# Reading a minibinder interface with SACOL0457

The target was UPF0355 protein SACOL0457 from Staphylococcus aureus.

Target sequence: MADITVVNDTGELYNVINQKKSEGYLESELTIISKSKLHLNDLHDSEISLISTSGTFSDRMTKLLTGEDGEHAVLSRYNLAPDELEKYKQLILDDKMLVVAVRDKSSHQEVHENNSAYEEIDITHFAEASKGPKA

Starting minibinder: SPPLLSLEEATRRAMEIVEEGARRYKKNRSLNERELRKEVGRRLKRVLIEGGYSEEDFNFVDVLLMFLKQEFRRIRQ

A model of the two together, with the target as the first chain:
């Protein structure tokens, strides 16, 4: 489901971002995961999500919410096999960056117009996302 | 200086803000997702600052906004 590419530096990062866009991914479908906060002025106003997994307060709040460290809490959202999750966690801890691409079929065209036809969906599922299969 | 809110209280208030953002989007799907996330982000930062935390603590806001973005995606489906 998630397309994950490991990069070693910001030059590779931009190359992979451009490659993913050429594959049809929207910026809103891309997430960059790193241990430390990235200072990427070119991406500041984009819809690409930039996530750093470390920080004294951020790690402690994440652990309170999920019982896991920051890397695991972020990675658990992508439906990875346990051995894949541990591999990517170690790469993040080793100061590699991940480019995560996930298709969101509903975001490509029709949803941005939003109309009342969507009112028929079940509205009780927000807690379901936060309580996912073993989040 | 020591924070005015405990870590647990700050976390609870942060989650209430995220959940409210998700409820607003679910109730009114015409809202602009990016602008709603920015509004939620501003509220999250305000609670942390008023609670005695600083900008170096804001990495958690980014994680919560990623969760909110994923929840918006689920709501659209």
């Amino acid at each position: 489901m998630a397309d994950i590419t490991v990069v070693n530096d910001t030059g590779e990062l931009y190359n992979v971002i451009n490659q993913k866009k050429s594959e049809g991914y929207l910026e809103s479908e891309l997430t960059i995961i790193s241990k430390s906060k990235l200072h990427l002025n070119d991406l500041h106003d984009s819809e690409i999500s930039l996530i750093s997994t470390s920080g004294t307060f951020s790690d402690r709040m994440t652990k309170l919410l999920t019982g896991e460290d920051g890397e695991h809490a972020v990675l658990s959202r992508y439906n990875l096999a346990p051995d894949e999750l541990e591999k990517y966690k170690q790469l993040i801890l080793d100061d590699k960056m991940l480019v995560v691409a996930v298709r969101d079929k509903s975001s490509h065209q029709e949803v941005h117009e939003n109309n009342s036809a969507y009112e028929e969906i079940d509205i009780t599922h927000f807690a379901e996302a936060s309580k996912g299969p073993k989040a | 200086s020591p924070p005015l809110l405990s870590l647990e209280e700050a976390t609870r208030r942060a989650m209430e803000i995220v959940e409210e953002g998700a409820r607003r989007y679910k109730k009114n799907r015409s809202l602009n997702e990016r602008e709603l996330r920015k509004e939620v982000g501003r509220r999250l930062k305000r609670v942390l600052i008023e609670g005695g935390y600083s900008e170096e603590d804001f990495n958690f806001v980014d994680v919560l906004l990623m969760f909110l973005k994923q929840e918006f995606r689920r709501i659209r489906q």

All structures and binding effects described here were computed, and none was measured.

## The third helix and the loops

The first trial made Arg29Pro/Arg76Lys, in a loop and the third helix of the binder. The starting design, the initial reference for comparison, had no reliable placement on the target, so neither arginine had known partners. After these mutations, the binder was predicted to bind more loosely, and both were discarded. Its placement remained uncertain, leaving no contacts to explain the loss.

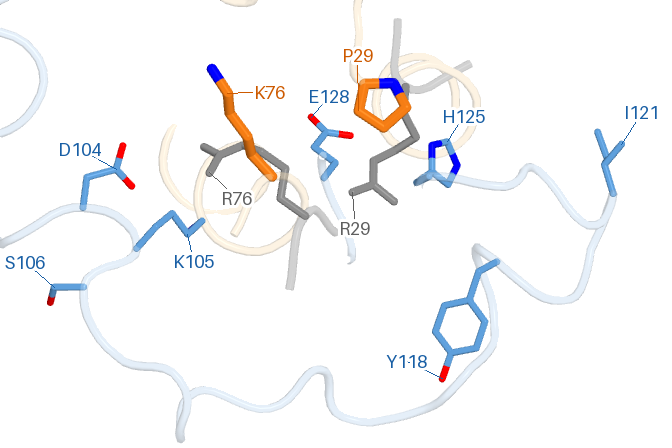
Arg76Lys and Arg29Pro, with old side chains in gray, new ones in orange, and target residues including Asp104, Ser106 and Tyr118 in blue. These views use one predicted model apiece and draw its polar contacts as dashes; the text counts only contacts that most of the models share.

Phe60Ser/Val63Leu/Met66Phe changed third-helix residues whose partners were likewise unknown. As a result, predicted affinity was gained, and this design became the reference. The binder now had a defined position: Ser60 lay against target Phe57 and Ser58, Leu63 made only glancing contact, and Phe66 nestled against target Thr31, Ile51, Val74 and Arg77. An aromatic ring plausibly suited that largely nonpolar patch, though no mutation was tested alone.

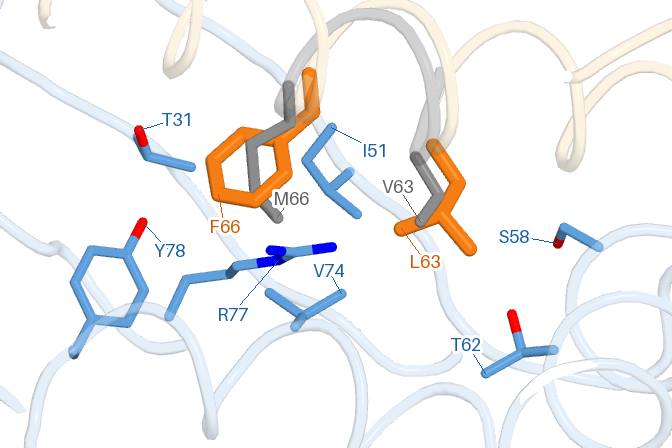
Met66Phe and Val63Leu among target residues including Thr31, Ile51, Val74 and Arg77.

Next came Arg29Leu/Arg34Asn/Tyr53Phe. In the binder's loops, Arg29 had grazed target Tyr118 and Tyr53 had rested on target Phe57, while Arg34, in the second helix, had hydrogen-bonded to the backbone of target Asp45. The combination made for a worse predicted binder and was dropped. It could no longer be placed reliably. Asparagine may have been too short to replace arginine, but the loop mutations could also have been responsible.

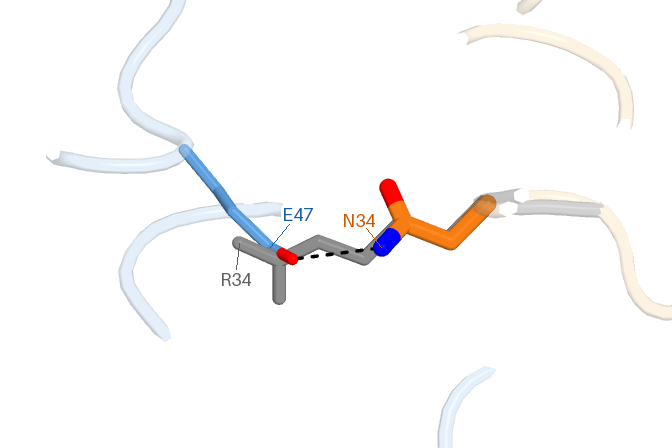
Arg34Asn near target Glu47, with the old binder laid onto the new pose.

## Around target Phe57, Met61 and Arg77

Thr11Val/Ala14Val/Asp57Leu added nonpolar surface. In the binder's first helix, Thr11 had touched target Met61, Leu64 and Leu65, and Ala14 had just reached Met61; third-helix Asp57 had leaned on target Phe57. The resulting complex was predicted to be about as tight as with the reference, which was retained. Its geometry became uncertain, so contacts could not show why the extra hydrophobicity brought nothing.

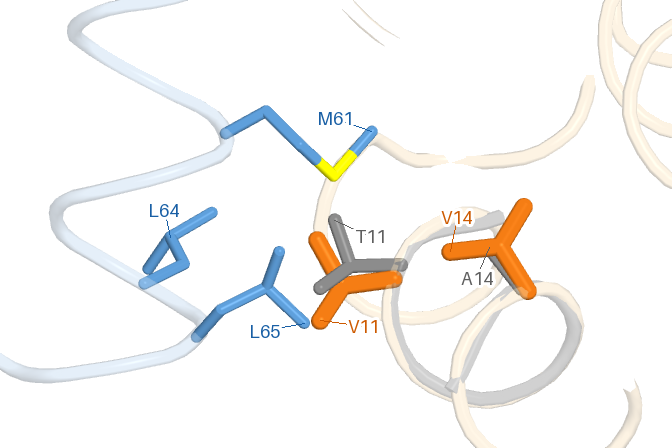
Thr11Val and Ala14Val near target Met61, Leu64 and Leu65, with the old binder overlaid on the new pose.

Asn59Asp/Ser60Phe altered neighbors in the third helix, where Asn59 had hydrogen-bonded to target Ser52 and Ser60 had met target Phe57 and Ser58. Afterward, the binder was expected to bind much as before, and the pair was not kept. In a shifted pose, Asp59 only brushed the target, while Phe60 also reached target Met61. The first helix gained contacts with target Ile121 and Ile123, but binder Arg34 left target Asp45. Gains and losses may have canceled.

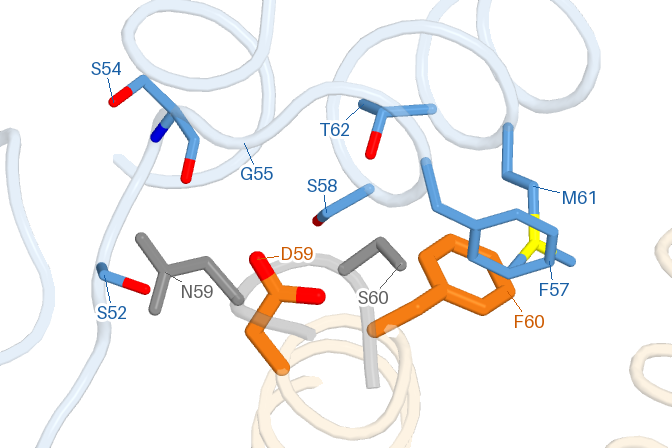
Ser60Phe and Asn59Asp beside target residues including Ser52, Phe57, Ser58 and Met61.

Arg34Lys/Phe67Tyr replaced the arginine bonded to target Asp45 and a third-helix ring lying against target Ala73 and Arg77. Predicted affinity was probably lost as a result, and the reference stood. No dependable pose emerged. Tyrosine's hydroxyl may have been awkward to bury, although its effect could not be separated from that of the lysine.

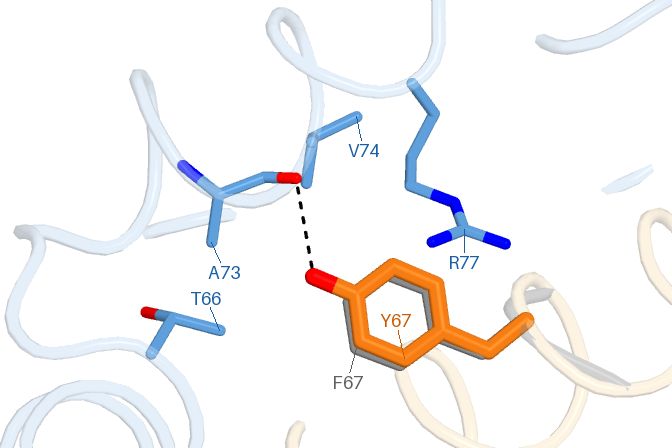
Phe67Tyr near target Thr66, Ala73, Val74 and Arg77, with the old binder overlaid on the new pose.

In Glu8Val/Phe66Arg, the first-helix glutamate had touched target Leu64, and the phenylalanine had covered target Thr31, Ile51, Val74 and Arg77. The pair made for a worse binder in the prediction and was set aside. The new contacts were uncertain, but a positive charge would be expected to fit poorly among nonpolar side chains and beside another arginine. Glu8Val may also have contributed.

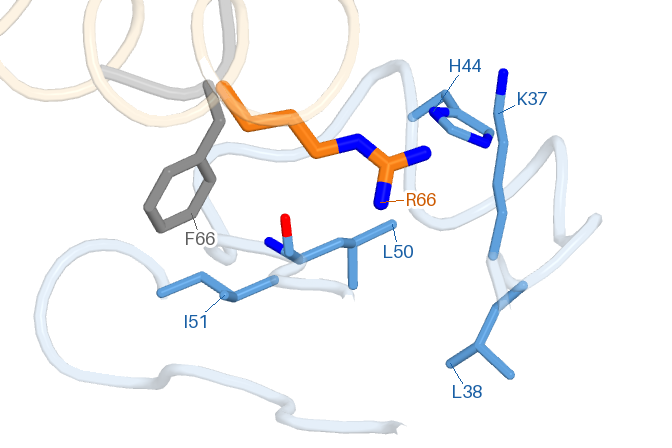
Phe66Arg with target residues including Lys37, Leu50 and Ile51, the old binder overlaid on the new pose.

## The polar rim

Gln77Asn shortened the binder's last residue, which had hydrogen-bonded to target Asn114. The modelled complex was likely no different in strength from that of the reference, so glutamine stayed. The pose moved, with Asn77 skimming target Asp104, Lys105 and Ser106, and binder Asn59 switching its hydrogen bond from target Ser52 to Lys37. The terminal hydrogen bond therefore seemed dispensable.

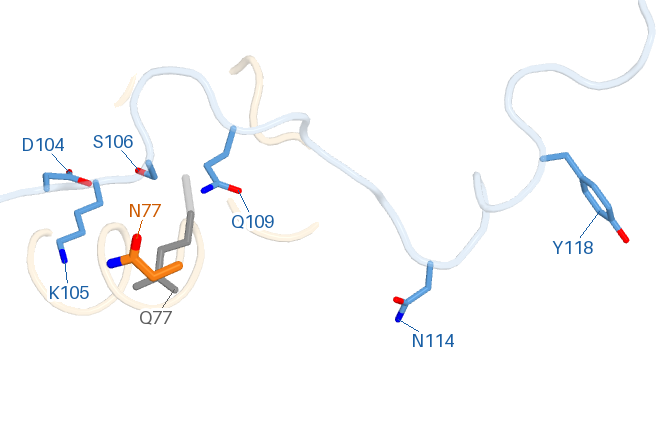
Gln77Asn near target residues including Asp104, Lys105, Ser106 and Asn114.

Glu19Lys reversed the charge of a first-helix residue with no consistent target partner. After this mutation, the binder was predicted to hold on much as before, and the reference was unchanged. Lys19 reached target Ile123 and Thr124 in a shifted pose, but other contacts disappeared, including that of binder Leu64 with target Met61. The binder appeared to have traded one set of contacts for another.

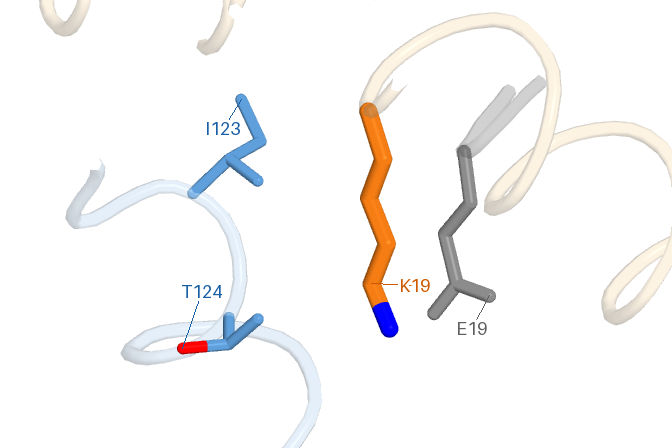
Glu19Lys beside target Ile123 and Thr124.

Thr11Ala/Arg34Lys/Lys69Arg involved every helix. Thr11 had met target Met61, Leu64 and Leu65, Arg34 had held target Asp45, and Lys69 had hydrogen-bonded to target Ser49 and the backbones of Ser28 and Glu47. Computed affinity was neither gained nor lost, and none of the mutations was carried forward. Ala11 kept the same partners, while Lys34 and Arg69 both formed salt bridges with target Glu47. The pose shifted and binder Leu48 left target Phe57, among other losses that perhaps offset the charge pairing.

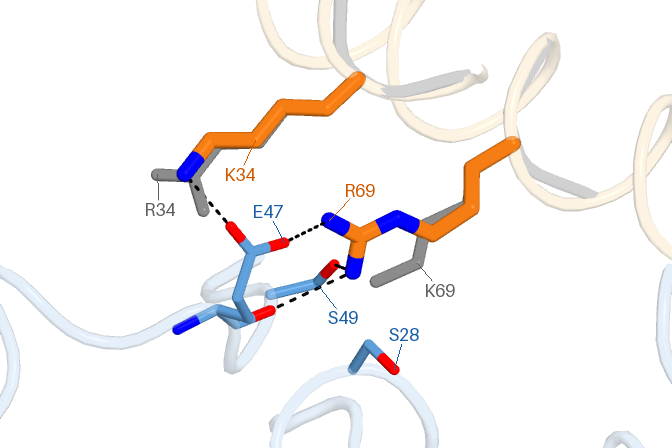
Lys69Arg and Arg34Lys near target Ser28, Glu47 and Ser49, with the old binder overlaid on the new pose.

Gln77Met put a nonpolar side chain in place of the terminal amide bonded to target Asn114. Against the target, it made for an essentially unchanged binder by prediction and was not adopted. Its placement was unreliable, but together with the asparagine result it suggested that this position contributed little.

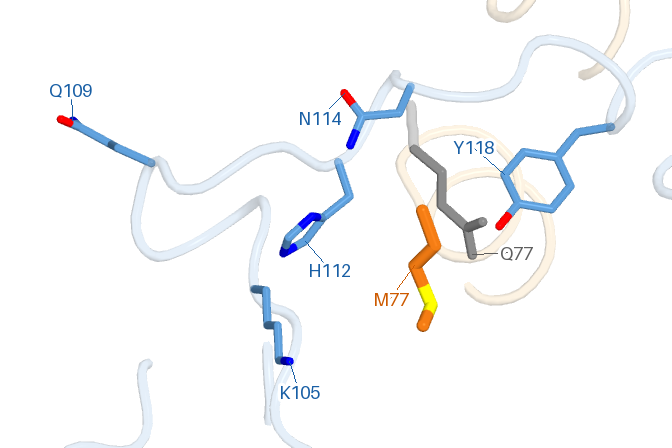
Gln77Met near target residues including His112, Asn114 and Tyr118.

## Along the first and third helices

Leu7Glu introduced a charge early in the first helix, where leucine had lain against target Phe57, Arg60 and Leu64. The complex was predicted to be neither tighter nor looser than with the reference, and leucine remained. Glu7 still touched target Phe57 and, like binder Glu8, formed a salt bridge with target Arg60. Exposed salt bridges often yield little because water competes for the charges, and lost contacts with target Leu65 and Asp45 may have absorbed any benefit.

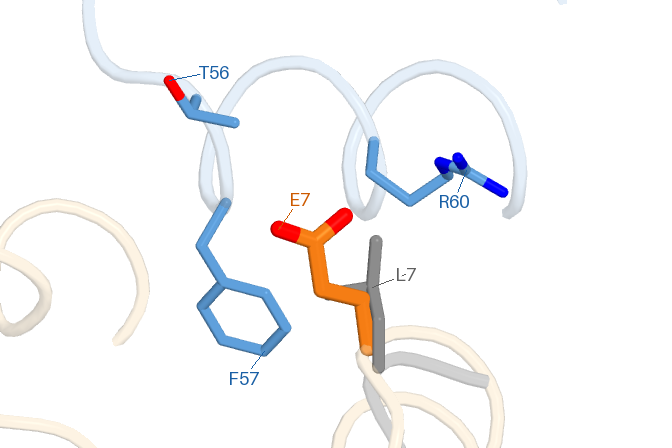
Leu7Glu near target Thr56, Phe57 and Arg60, with the old binder overlaid on the new pose.

Arg74Leu removed a charge late in the third helix, at a residue that had only grazed target Tyr118. After the mutation, the binder was predicted to bind more loosely, so arginine was kept. The variant had no trustworthy pose, and so faint an original contact did not explain the loss.

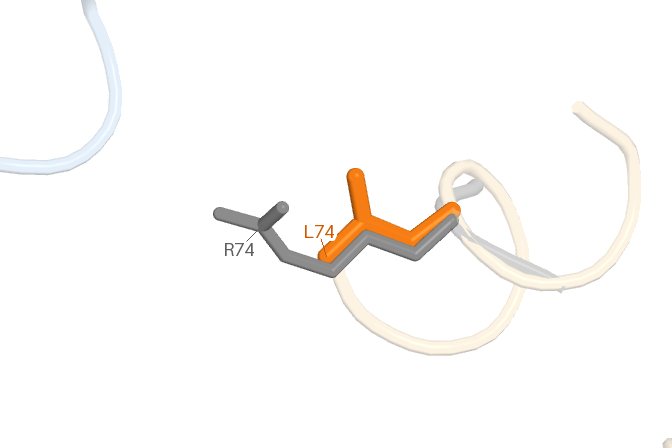
Arg74Leu with the old binder overlaid on the new pose and no target residue close enough to draw.

Asp57Met/Ser60Val/Phe67Met ran along the third helix. Binder Asp57 and Ser60 had both touched target Phe57, and Phe67 had rested on target Ala73 and Arg77. As a result of these mutations, predicted affinity was lost, and they were discarded. The binder's position became unclear. Valine's modest helix propensity or the missing ring at position 67 could have mattered, but neither was isolated.

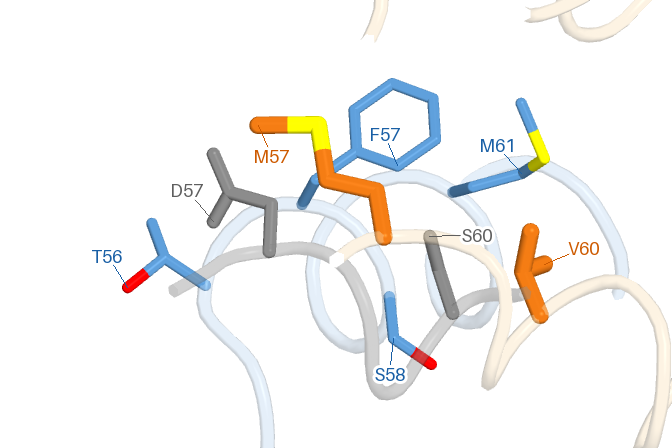
Ser60Val and Asp57Met beside target Thr56, Phe57, Ser58 and Met61.

Leu64Ile swapped a third-helix leucine, which had pressed against target Met61, for its isomer. This made for a worse predicted binder, and the reference held. No reliable contacts could be assigned. Isoleucine is similarly hydrophobic but branches closer to the backbone, so shape probably mattered, whether against the target or within the binder's own fold.

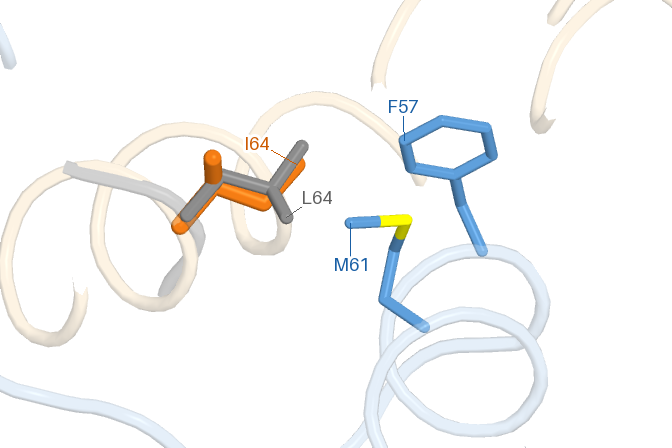
Leu64Ile near target Phe57 and Met61, with the old binder overlaid on the new pose.

Leu7Val/Asn32Ser shortened the leucine touching target Phe57, Arg60 and Leu64, and changed a loop residue with no lasting target contact. The complex was predicted to be far tighter than with the reference, and this design took its place. Val7 retained target Phe57 and Arg60, while Ser32 still had no regular partner. Elsewhere, binder Asn59 gained hydrogen bonds to target Ser58 and the backbone of Ser52. The smaller valine may have let the helices settle more favorably, although an indirect effect of the loop mutation was also possible.

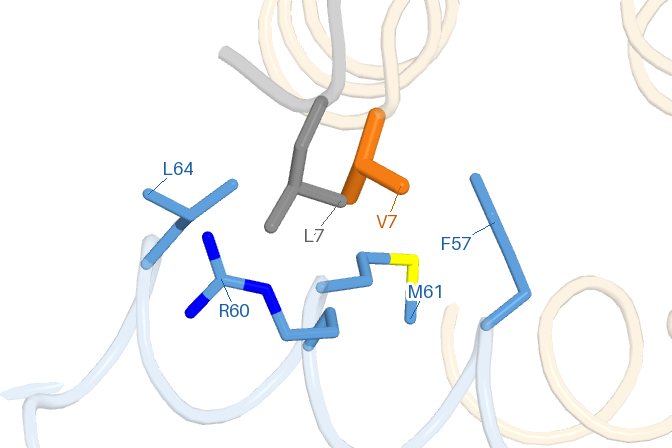
Leu7Val beside target Phe57, Arg60, Met61 and Leu64.

Glu19Lys was then tried on this reference, in which the glutamate lightly touched target Thr124. After the mutation, the binder was expected to bind about as well as before, and the lysine was again left out. Lys19 lay against target Phe126 and hydrogen-bonded to its backbone. However, the pose shifted, separating binder Asp62, Phe67 and Arg76 from target Lys37, Arg77 and Ser106, respectively. Once more, new contacts seemed merely to replace old ones.

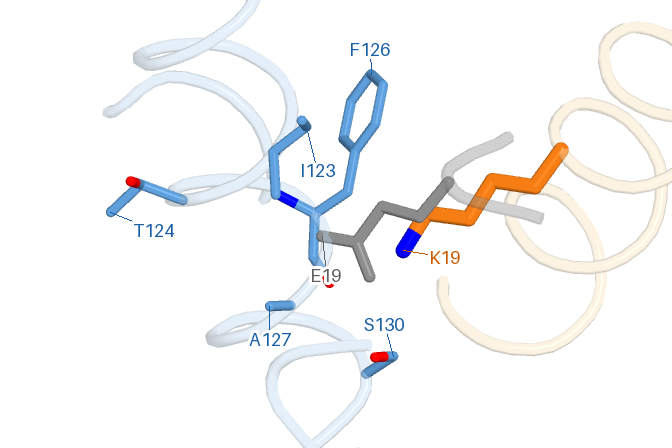
Glu19Lys near target residues including Thr124, Phe126 and Ala127.

Ala14Met lengthened a first-helix residue that had no persistent target contact in the reference. As a result, predicted affinity was gained, and the mutation was kept. Met14 reached target Phe57, probably filling space beside the ring with its long, flexible, nonpolar side chain. The shorter valine may have lacked that reach, though it had been tried only alongside other mutations in an earlier reference.

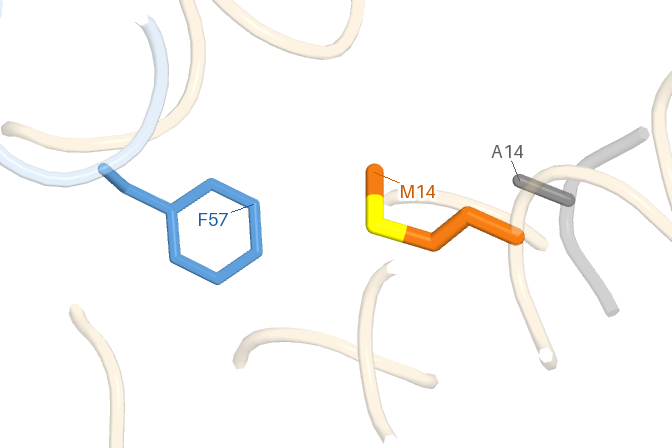
Ala14Met beside target Phe57.

## The whole interface

The best design carried Leu7Val/Ala14Met/Asn32Ser/Phe60Ser/Val63Leu/Met66Phe. It was predicted to bind far better than the start, with a confidently modelled interface.

Final sequence: SPPLLSVEEATRRMMEIVEEGARRYKKNRSLSERELRKEVGRRLKRVLIEGGYSEEDFNSVDLLLFFLKQEFRRIRQ

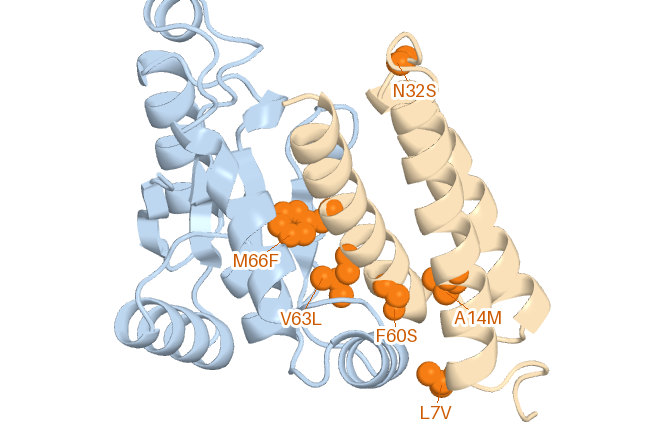
The final complex, with the target in pale blue, the binder in pale orange, and side chains that differ from the start as orange spheres.

The predictions favored a binder that surrounded target Phe57, here with Val7, Ala10, Met14, Leu48, Tyr53, Asp57 and Ser60. A long nonpolar side chain at binder position 14 was the only gain traced to a single mutation; compact residues at 7 and 60 arrived in favorable combinations. Binder Thr11, Met15 and Leu64 extended the packing over target Met61 and Leu65, with leucine preferred to isoleucine at 64. Binder phenylalanines at 66 and 67 covered the patch around target Ile51, Ala73, Val74 and Arg77.

Around this packing, the favored design matched polar groups. Its Asn59 amide hydrogen-bonded to target Ser52, Ser54 and Ser58, and its acidic Asp62 met target Lys37. Among its basic residues, Arg34 and Arg37 paired with target Glu47, Lys69 bonded to target Ser28 and Ser49, and Arg73 and Arg76 paired with target Asp104.

The predictions disfavored leucine in place of binder Arg74 and, less certainly because the mutations came in groups, a positive charge at 66 or replacement of Arg29 or Phe67. They gave no reward for extra salt bridges or peripheral contacts that came at the expense of existing ones.